Antibody substitutions against the cyclin-dependent kinases regulatory subunit

The target is the cyclin-dependent kinases regulatory subunit from Sauria: MAHKQIYYSDKYDDEEFEYRHVMLPKDIAKLVPKTHLMSESEWRNLGVQQSQGWVHYMIHEPEPHILLFRRPLPKKPEK

The starting antibody Fv, numbered sequentially along each chain, is: VH: QVQLVQSGAEVKKPGASVKVSCKAFGYTFSFYFIHWVRQAPGQGLEWVGWILFLTGVKNYAQKFQGRVTMTRDTSISTAYMELSRLRSDDTAVYYCARNGIFITPILIWGQGTMVTVSS VL: DIQMTQSPSSVSASVGDRVTIACRASESVGNKLNWYQQRPGKAPQLLIYAASTLQSGVPSRFSGSGSGTDFTLTINSLQPEDFATYYCQQDLNYKGTFGGGTKLEIK

Predicted starting complex, target first:
């Protein structure tokens, strides 16, 4: 098993989404599907622990250990 | 080692636009933020914004919203910053810079591009 | 946007002196506070990140402290190469705002 833990980035945003990336140890990264975006249960089964609403939105094939997540920003009240 | 090389100095008239390029060399990962930071002569550092090189996601400082456009071309490892409706107070050295793999702060800086706006 | 205030704007000191530079954020940034050194004609270089963590290769005479809104850079036993301008920067959620800078000059 890997000695290193899963790294969770701080969040960052644009006007529509907040984003996060998660970096996996090499042994876990080998288990990442290269042909489809993971469902919540799939990435939780890899050991990724984060709140609900995060969507695996892109595969970066050359660096499969980097998982790219986003979720919609909460709407700001107009006033 | 990782190196950011920027395009050469520019002289522009007020009202024009400028586009500065920033090419990455020696990098083994494509996932990084390219920040743009400027410095007027004798002044401090001013953050302009960032673009996430892989995805094109971007975030601009409020001061530059509506005048700046950040883009990139992943096929040539190059990021761009375009600033429109230039004024004399846009005269500055413009740096591109990127974060490290496991740290959020800006770590690696380009050499800077002097942009001079004069009539 | 979060505003960053640095003080003093300049300081004169001698080789061997201890210098303290302050940085205040207009609202809490937790520990998301970085320090940069800029020598004349050069790009800035990262010294300290996450308020107190020394970047690799930075001499141990540099230290950072603070959290929330009030932060300090301390340089112990100044060396000739330390005469430069120093900037704090907050990077909460990767949105960076720099302080106005502190120019450290030889007395």

Every structure and binding effect here is computed, not measured.

Does heavy-chain W50Y+V57W give a binder at least as good as the starting design? Yes, it is predicted to match it. Y50 only grazes target Y12, where tryptophan packs, and heavy-chain L54 loses target M58. W57 trades target Y19 for D14 and a hydrogen bond to the D13 backbone, while heavy-chain F31 and T104 gain target Y12 and D10 respectively. Gains may offset losses, and the starting design remains the parent sequence, on which the next round builds.

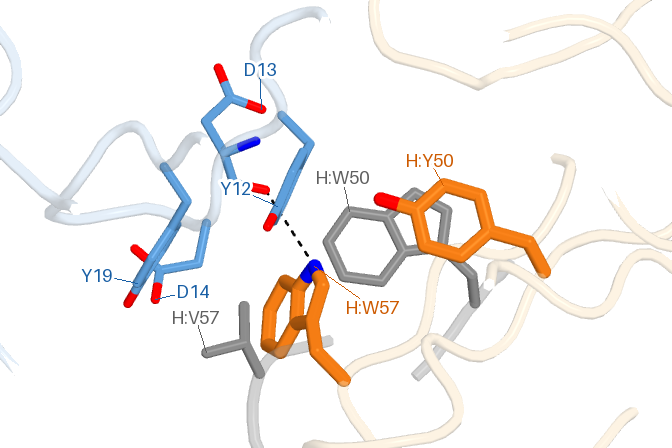
Heavy-chain W50Y+V57W, with old side chains gray, new ones orange, and target Y12, D13, D14 and Y19 blue. Here and below, any dashes link polar atoms that lie close in one sampled model; a bond that most other predictions lack is treated as absent in the text.

Is binding impaired by heavy-chain S30P? No, it is predicted to be preserved. Serine only brushes target H60 and E63, whereas the proline ring rests against H60. That contact brings no evident benefit, so the parent sequence stays.

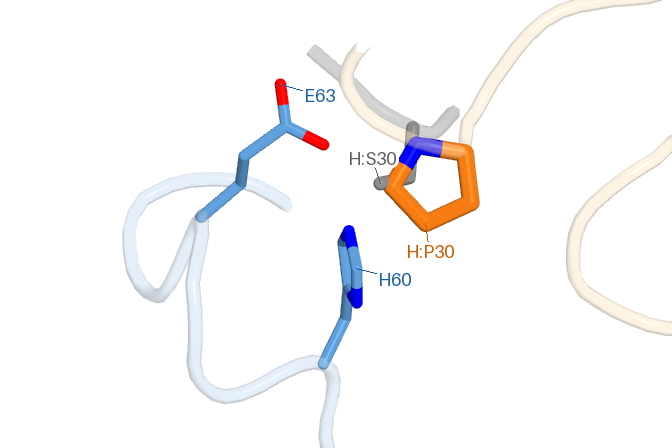
Heavy-chain S30P with target H60 and E63.

With heavy-chain S30T + light-chain L92D, is binding tightened or loosened? Neither, in the model. T30 remains marginal, skimming target E63. Light-chain L92 has no lasting contact, and aspartate there puts a negative charge near target D10, apparently at little cost. Neither substitution is kept.

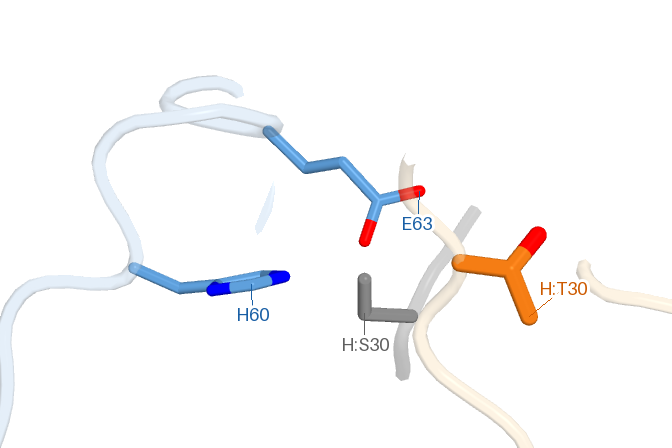
Heavy-chain S30T with target H60 and E63.

Does heavy-chain F33N measure up to the parent sequence? No, its predicted binding falls short, and it is dropped. Phenylalanine lies against target Y12, while the smaller, polar asparagine holds no contact, and heavy-chain L54 also loses target M58. The missing ring-to-ring packing is a likely cause.

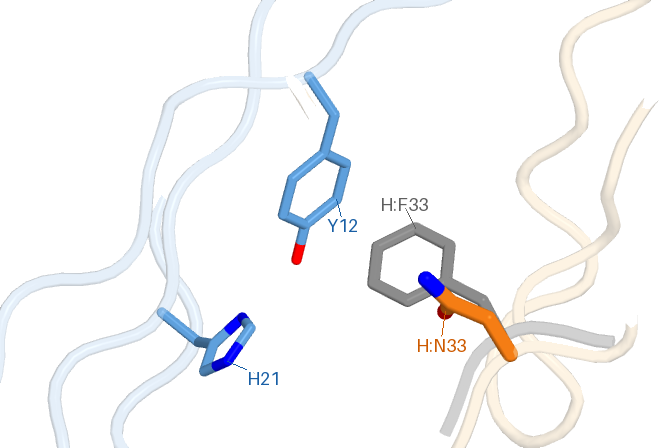
Heavy-chain F33N with target Y12 and H21.

Does heavy-chain S30K+L52R impair binding? Yes, severely in the prediction, and both are discarded. In the parent sequence, S30 skirts target H60 and E63, and L52 sits against Y12. The variant cannot be placed reliably, so its contacts are unknown. A long, charged arginine may fit poorly beside Y12, but this round does not isolate it.

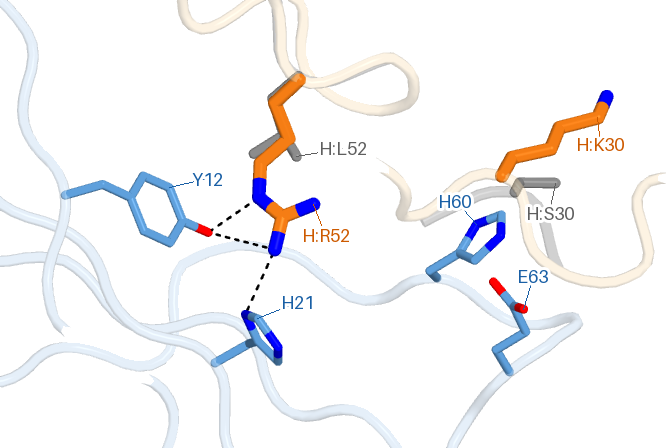
Heavy-chain S30K+L52R with target Y12, H21, H60 and E63.

Does heavy-chain L52E+I101E tighten or loosen binding? Seemingly neither, as computed. L52 gives up its packing against target Y12, I101 loses a faint touch on target M23, and neither glutamate finds a stable partner. Those contacts appear dispensable here, but the parent sequence is unchanged.

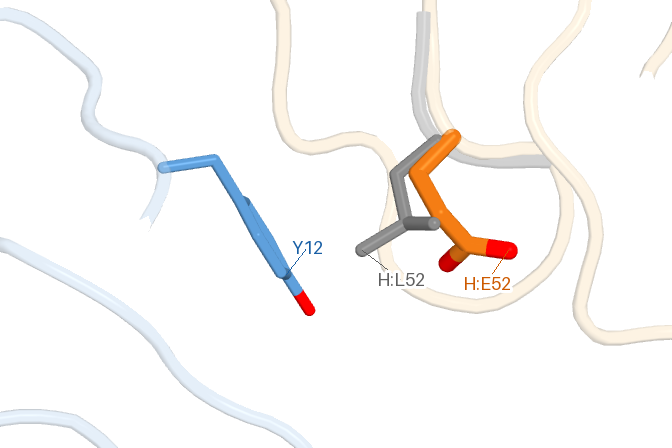
Heavy-chain L52E with target Y12.

Is heavy-chain F33Y + light-chain Y94W at least as good as the parent sequence? No, it is predicted to fall far short and is set aside. Both original rings meet target Y12, and Y94 also meets target D10. No trustworthy arrangement emerges for the variant. Enlarging two rings around Y12 may crowd it, though either substitution could be responsible.

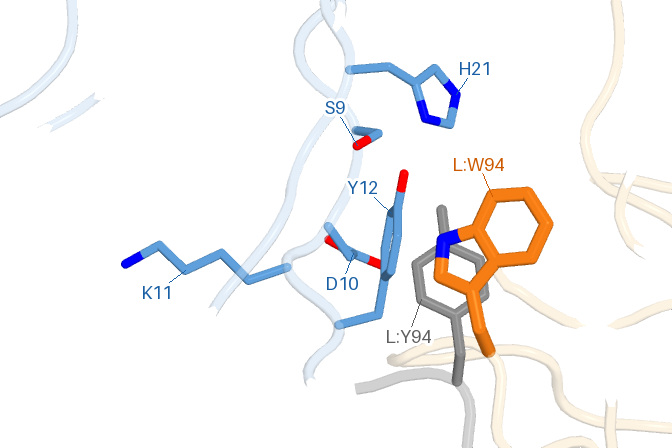
Light-chain Y94W with target S9, D10, K11, Y12 and H21.

Is binding impaired by heavy-chain I103D? Not at all; it is predicted to be enhanced. Isoleucine at this CDR-H3 position has no consistent partner, whereas aspartate nestles against target Y7 and H21 and hydrogen-bonds to both. Its carboxylate plausibly suits their hydroxyl and imidazole groups. I103D joins the parent sequence.

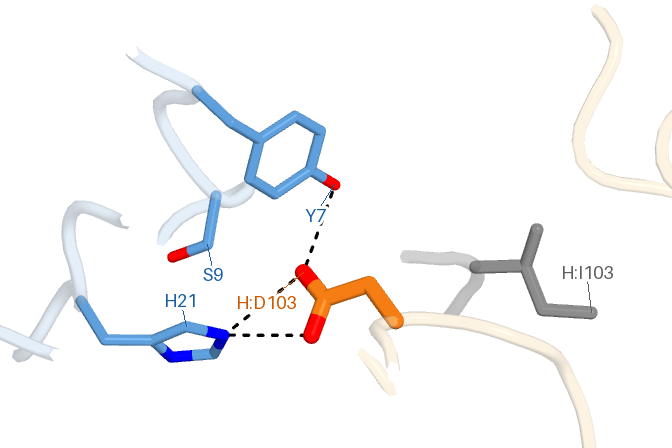
Heavy-chain I103D with target Y7, S9 and H21.

With heavy-chain S30N+T55K, is binding tightened or loosened? Loosened, by the look of the model, so neither is retained. N30 stays as peripheral to target H60 and E63 as serine, while K55 presses against target Y57 and M58, which threonine only grazes. Added contact does not explain the loss, although placing a charge on that largely nonpolar patch may be costly.

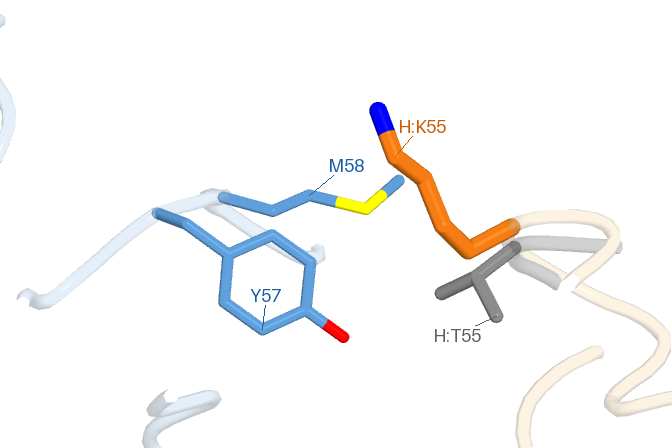
Heavy-chain T55K with target Y57 and M58.

Does heavy-chain V57W + light-chain L92R clear the bar set by the parent sequence? No, predicted binding falls short, and the pair is dropped. W57 keeps target Y19 and adds Y57, and heavy-chain S30 gains a hydrogen bond to target H60. R92, like leucine, hardly reaches target D10. However, light-chain K32 exchanges its D10 salt bridge for simple packing, and heavy-chain N59 loses its hydrogen bonds to target D13. These polar losses may outweigh the gains.

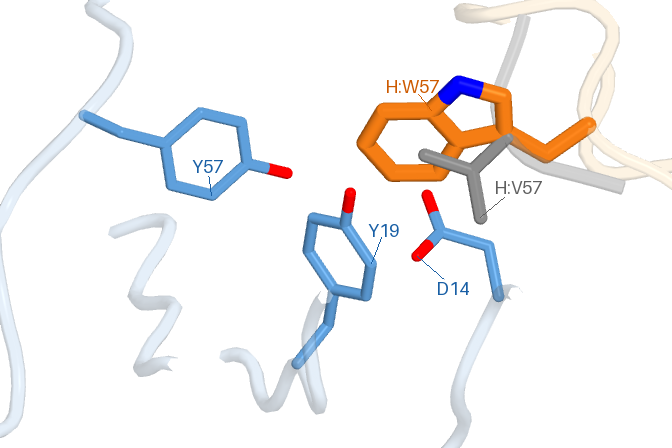
Heavy-chain V57W with target D14, Y19 and Y57.

Does binding suffer with heavy-chain L54F? No, the model has it preserved. The ring keeps leucine's contacts with target M58 and H60 and extends to L68, while heavy-chain S30 hydrogen-bonds to H60. Either hydrophobic side chain seems adequate, and leucine stays.

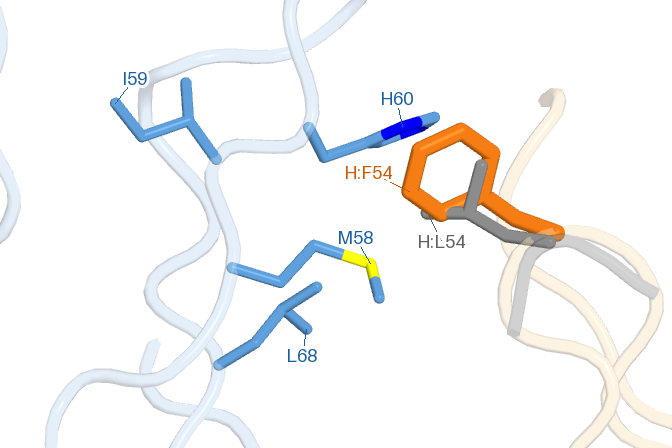
Heavy-chain L54F with target M58, I59, H60 and L68.

Is binding tighter or looser with heavy-chain F33I? Looser, according to the prediction, so F33 stays. Phenylalanine lies against target Y12 and H21, and isoleucine holds neither, although heavy-chain F102 picks up H21. Taken with F33N, this suggests that the site needs the ring's shape and reach as well as hydrophobicity.

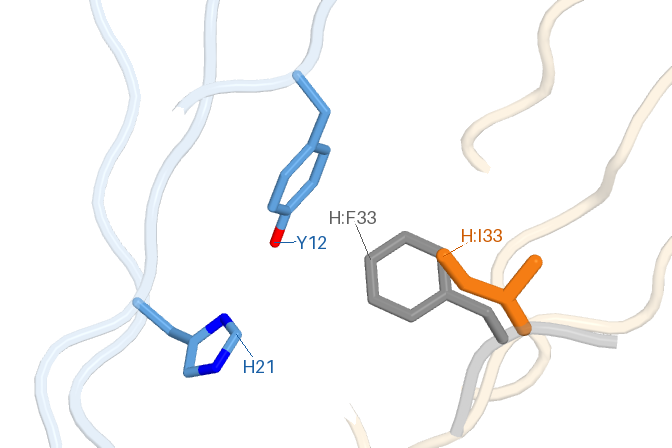
Heavy-chain F33I with target Y12 and H21.

Can heavy-chain S30K+F31L equal the parent sequence? Yes, it matches it in predicted binding, without replacing it. K30, like serine, only skims target H60 and E63. L31 loses phenylalanine's contact with target H21 and its backbone hydrogen bond to E63, but still covers I66 and L68, which may be what matters. Tolerance of S30K here also points toward L52R as the earlier problem.

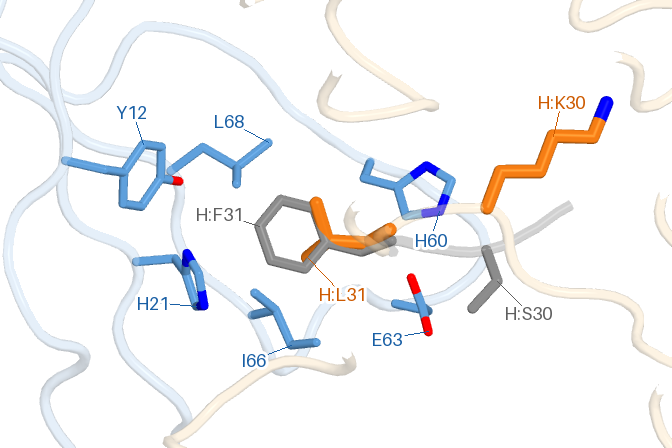
Heavy-chain S30K+F31L with target H21, H60, E63, I66 and L68.

Is binding impaired by heavy-chain F29S + light-chain Y94F? No, it is predicted to be enhanced, and both enter the parent sequence. F29 leans on target P62, whereas serine hydrogen-bonds to E63. F94 retains tyrosine's packing against target D10 and Y12, so the hydroxyl seems unnecessary. The new bond may help, but neither substitution can be credited alone.

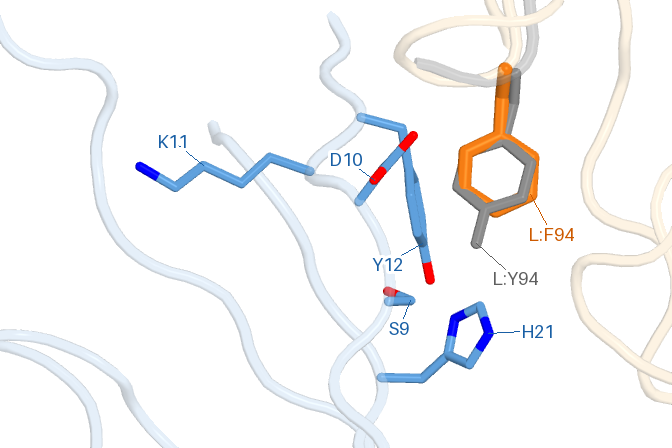
Light-chain Y94F with target S9, D10, K11, Y12 and H21.

With heavy-chain F102Y+D103G, is binding tightened or loosened? Seemingly neither, in the computation. Glycine loses aspartate's hydrogen bonds to target Y7 and H21 and its packing against Y7 and S9. Y102 keeps target M23 and adds packing and a backbone hydrogen bond to Y7, while light-chain F94 gains target S9. These gains may compensate, and the parent sequence stands.

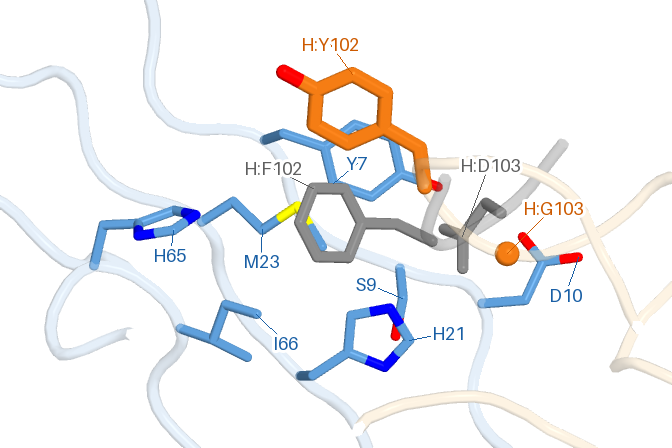
Heavy-chain F102Y+D103G with target Y7, S9, H21 and M23.

Does heavy-chain W50Y+F102Y do at least as well as the parent sequence? Yes, it is predicted to surpass it, and both are carried forward. Y102 adds target Y7 to the existing M23 contact, this time with heavy-chain D103 present. Y50 trades tryptophan's packing against target Y12 for glancing contact with Y12 and D13, and heavy-chain N59 loses a hydrogen bond to D13. The Y7 contact is a plausible source of the gain, though neither substitution is tested alone.

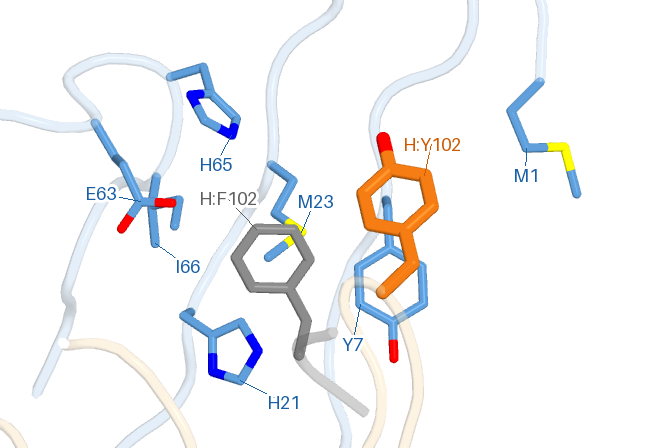
Heavy-chain F102Y with target Y7, H21 and M23.

Does heavy-chain S29K + light-chain F94R impair binding? Yes, in the prediction, and neither is kept. K29 replaces serine's hydrogen bond to target E63 with a backbone bond to H60. F94 fits against target S9, D10, Y12 and H21, while arginine merely brushes the last two. Heavy-chain F31 gains a backbone bond to target E63, and heavy-chain T55 loses target M58. Losing the ring probably contributes.

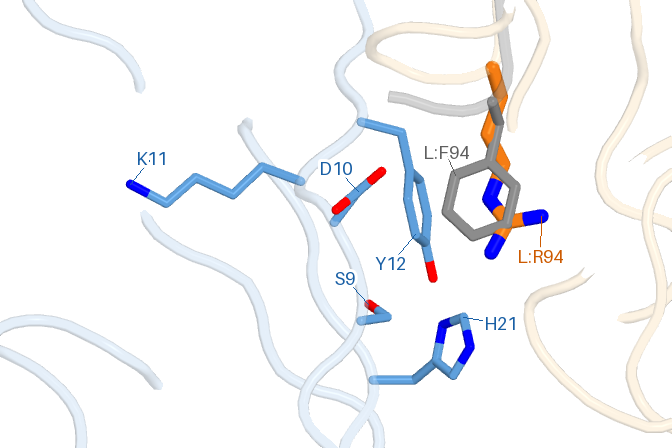
Light-chain F94R with target S9, D10, K11, Y12 and H21.

With light-chain K32I+F94S, is binding tightened or loosened? Greatly loosened, by the look of the model, and the pair is discarded. Isoleucine cannot form lysine's salt bridge to target D10, and serine gives up all the ring's packing around target Y12. Light-chain N93 also loses its backbone hydrogen bond to D10, though heavy-chain N59 regains a bond to target D13. Losing charge pairing and aromatic packing together probably explains the size of the drop.

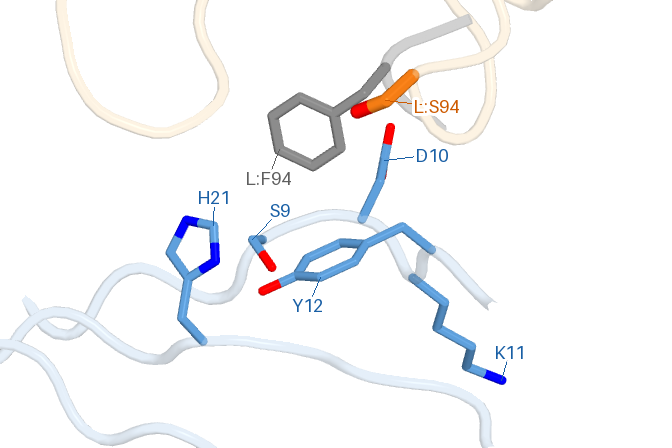
Light-chain F94S with target S9, D10, K11, Y12 and H21.

The best design overall carries heavy-chain F29S+W50Y+F102Y+I103D and light-chain Y94F. It has a confidently modelled interface and is predicted to bind far better than the starting design.

Its sequence is: VH: QVQLVQSGAEVKKPGASVKVSCKAFGYTSSFYFIHWVRQAPGQGLEWVGYILFLTGVKNYAQKFQGRVTMTRDTSISTAYMELSRLRSDDTAVYYCARNGIYDTPILIWGQGTMVTVSS VL: DIQMTQSPSSVSASVGDRVTIACRASESVGNKLNWYQQRPGKAPQLLIYAASTLQSGVPSRFSGSGSGTDFTLTINSLQPEDFATYYCQQDLNFKGTFGGGTKLEIK

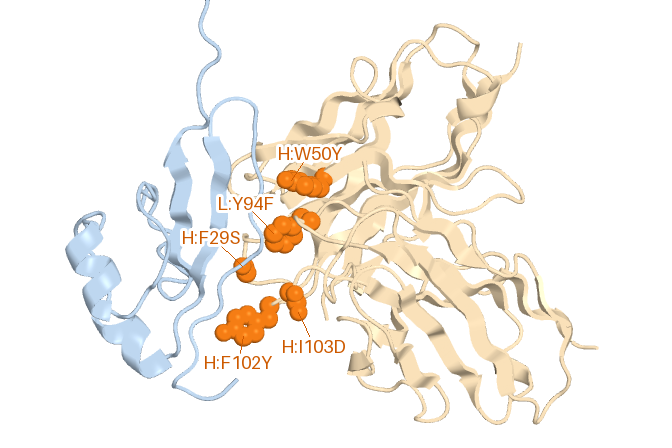
The whole final complex, with the target pale blue, the binder pale orange, and side chains that differ from the start as orange spheres.

Against this target, the predictions favor phenylalanine at heavy-chain 33 and light-chain 94, both against target Y12. Nearby, they favor polar partners for the acidic loop: light-chain K32 and the N93 backbone for target D10, and heavy-chain N59 for the target D13 backbone. Hydrophobic heavy-chain residues supply further packing, with F31 on target H21, I66 and L68, L54 on target M58 and H60, and V57 on target Y19.

Aspartate is favored over isoleucine at heavy-chain 103, the only gain traced to a single substitution, although its bonds to target Y7 and H21 are not among the final model's contacts. Heavy-chain S29, facing target E63, and heavy-chain Y102, on target Y7 and M23, are each favored as part of a pair. Heavy-chain 30 accepts several side chains without evident benefit.

The predictions argue against removing the ring at heavy-chain 33. On the less certain evidence of paired substitutions, they also disfavor arginine or serine at light-chain 94, enlarging both of those rings together, positive charge at heavy-chain 52 or 55, and breaking the salt bridge to target D10.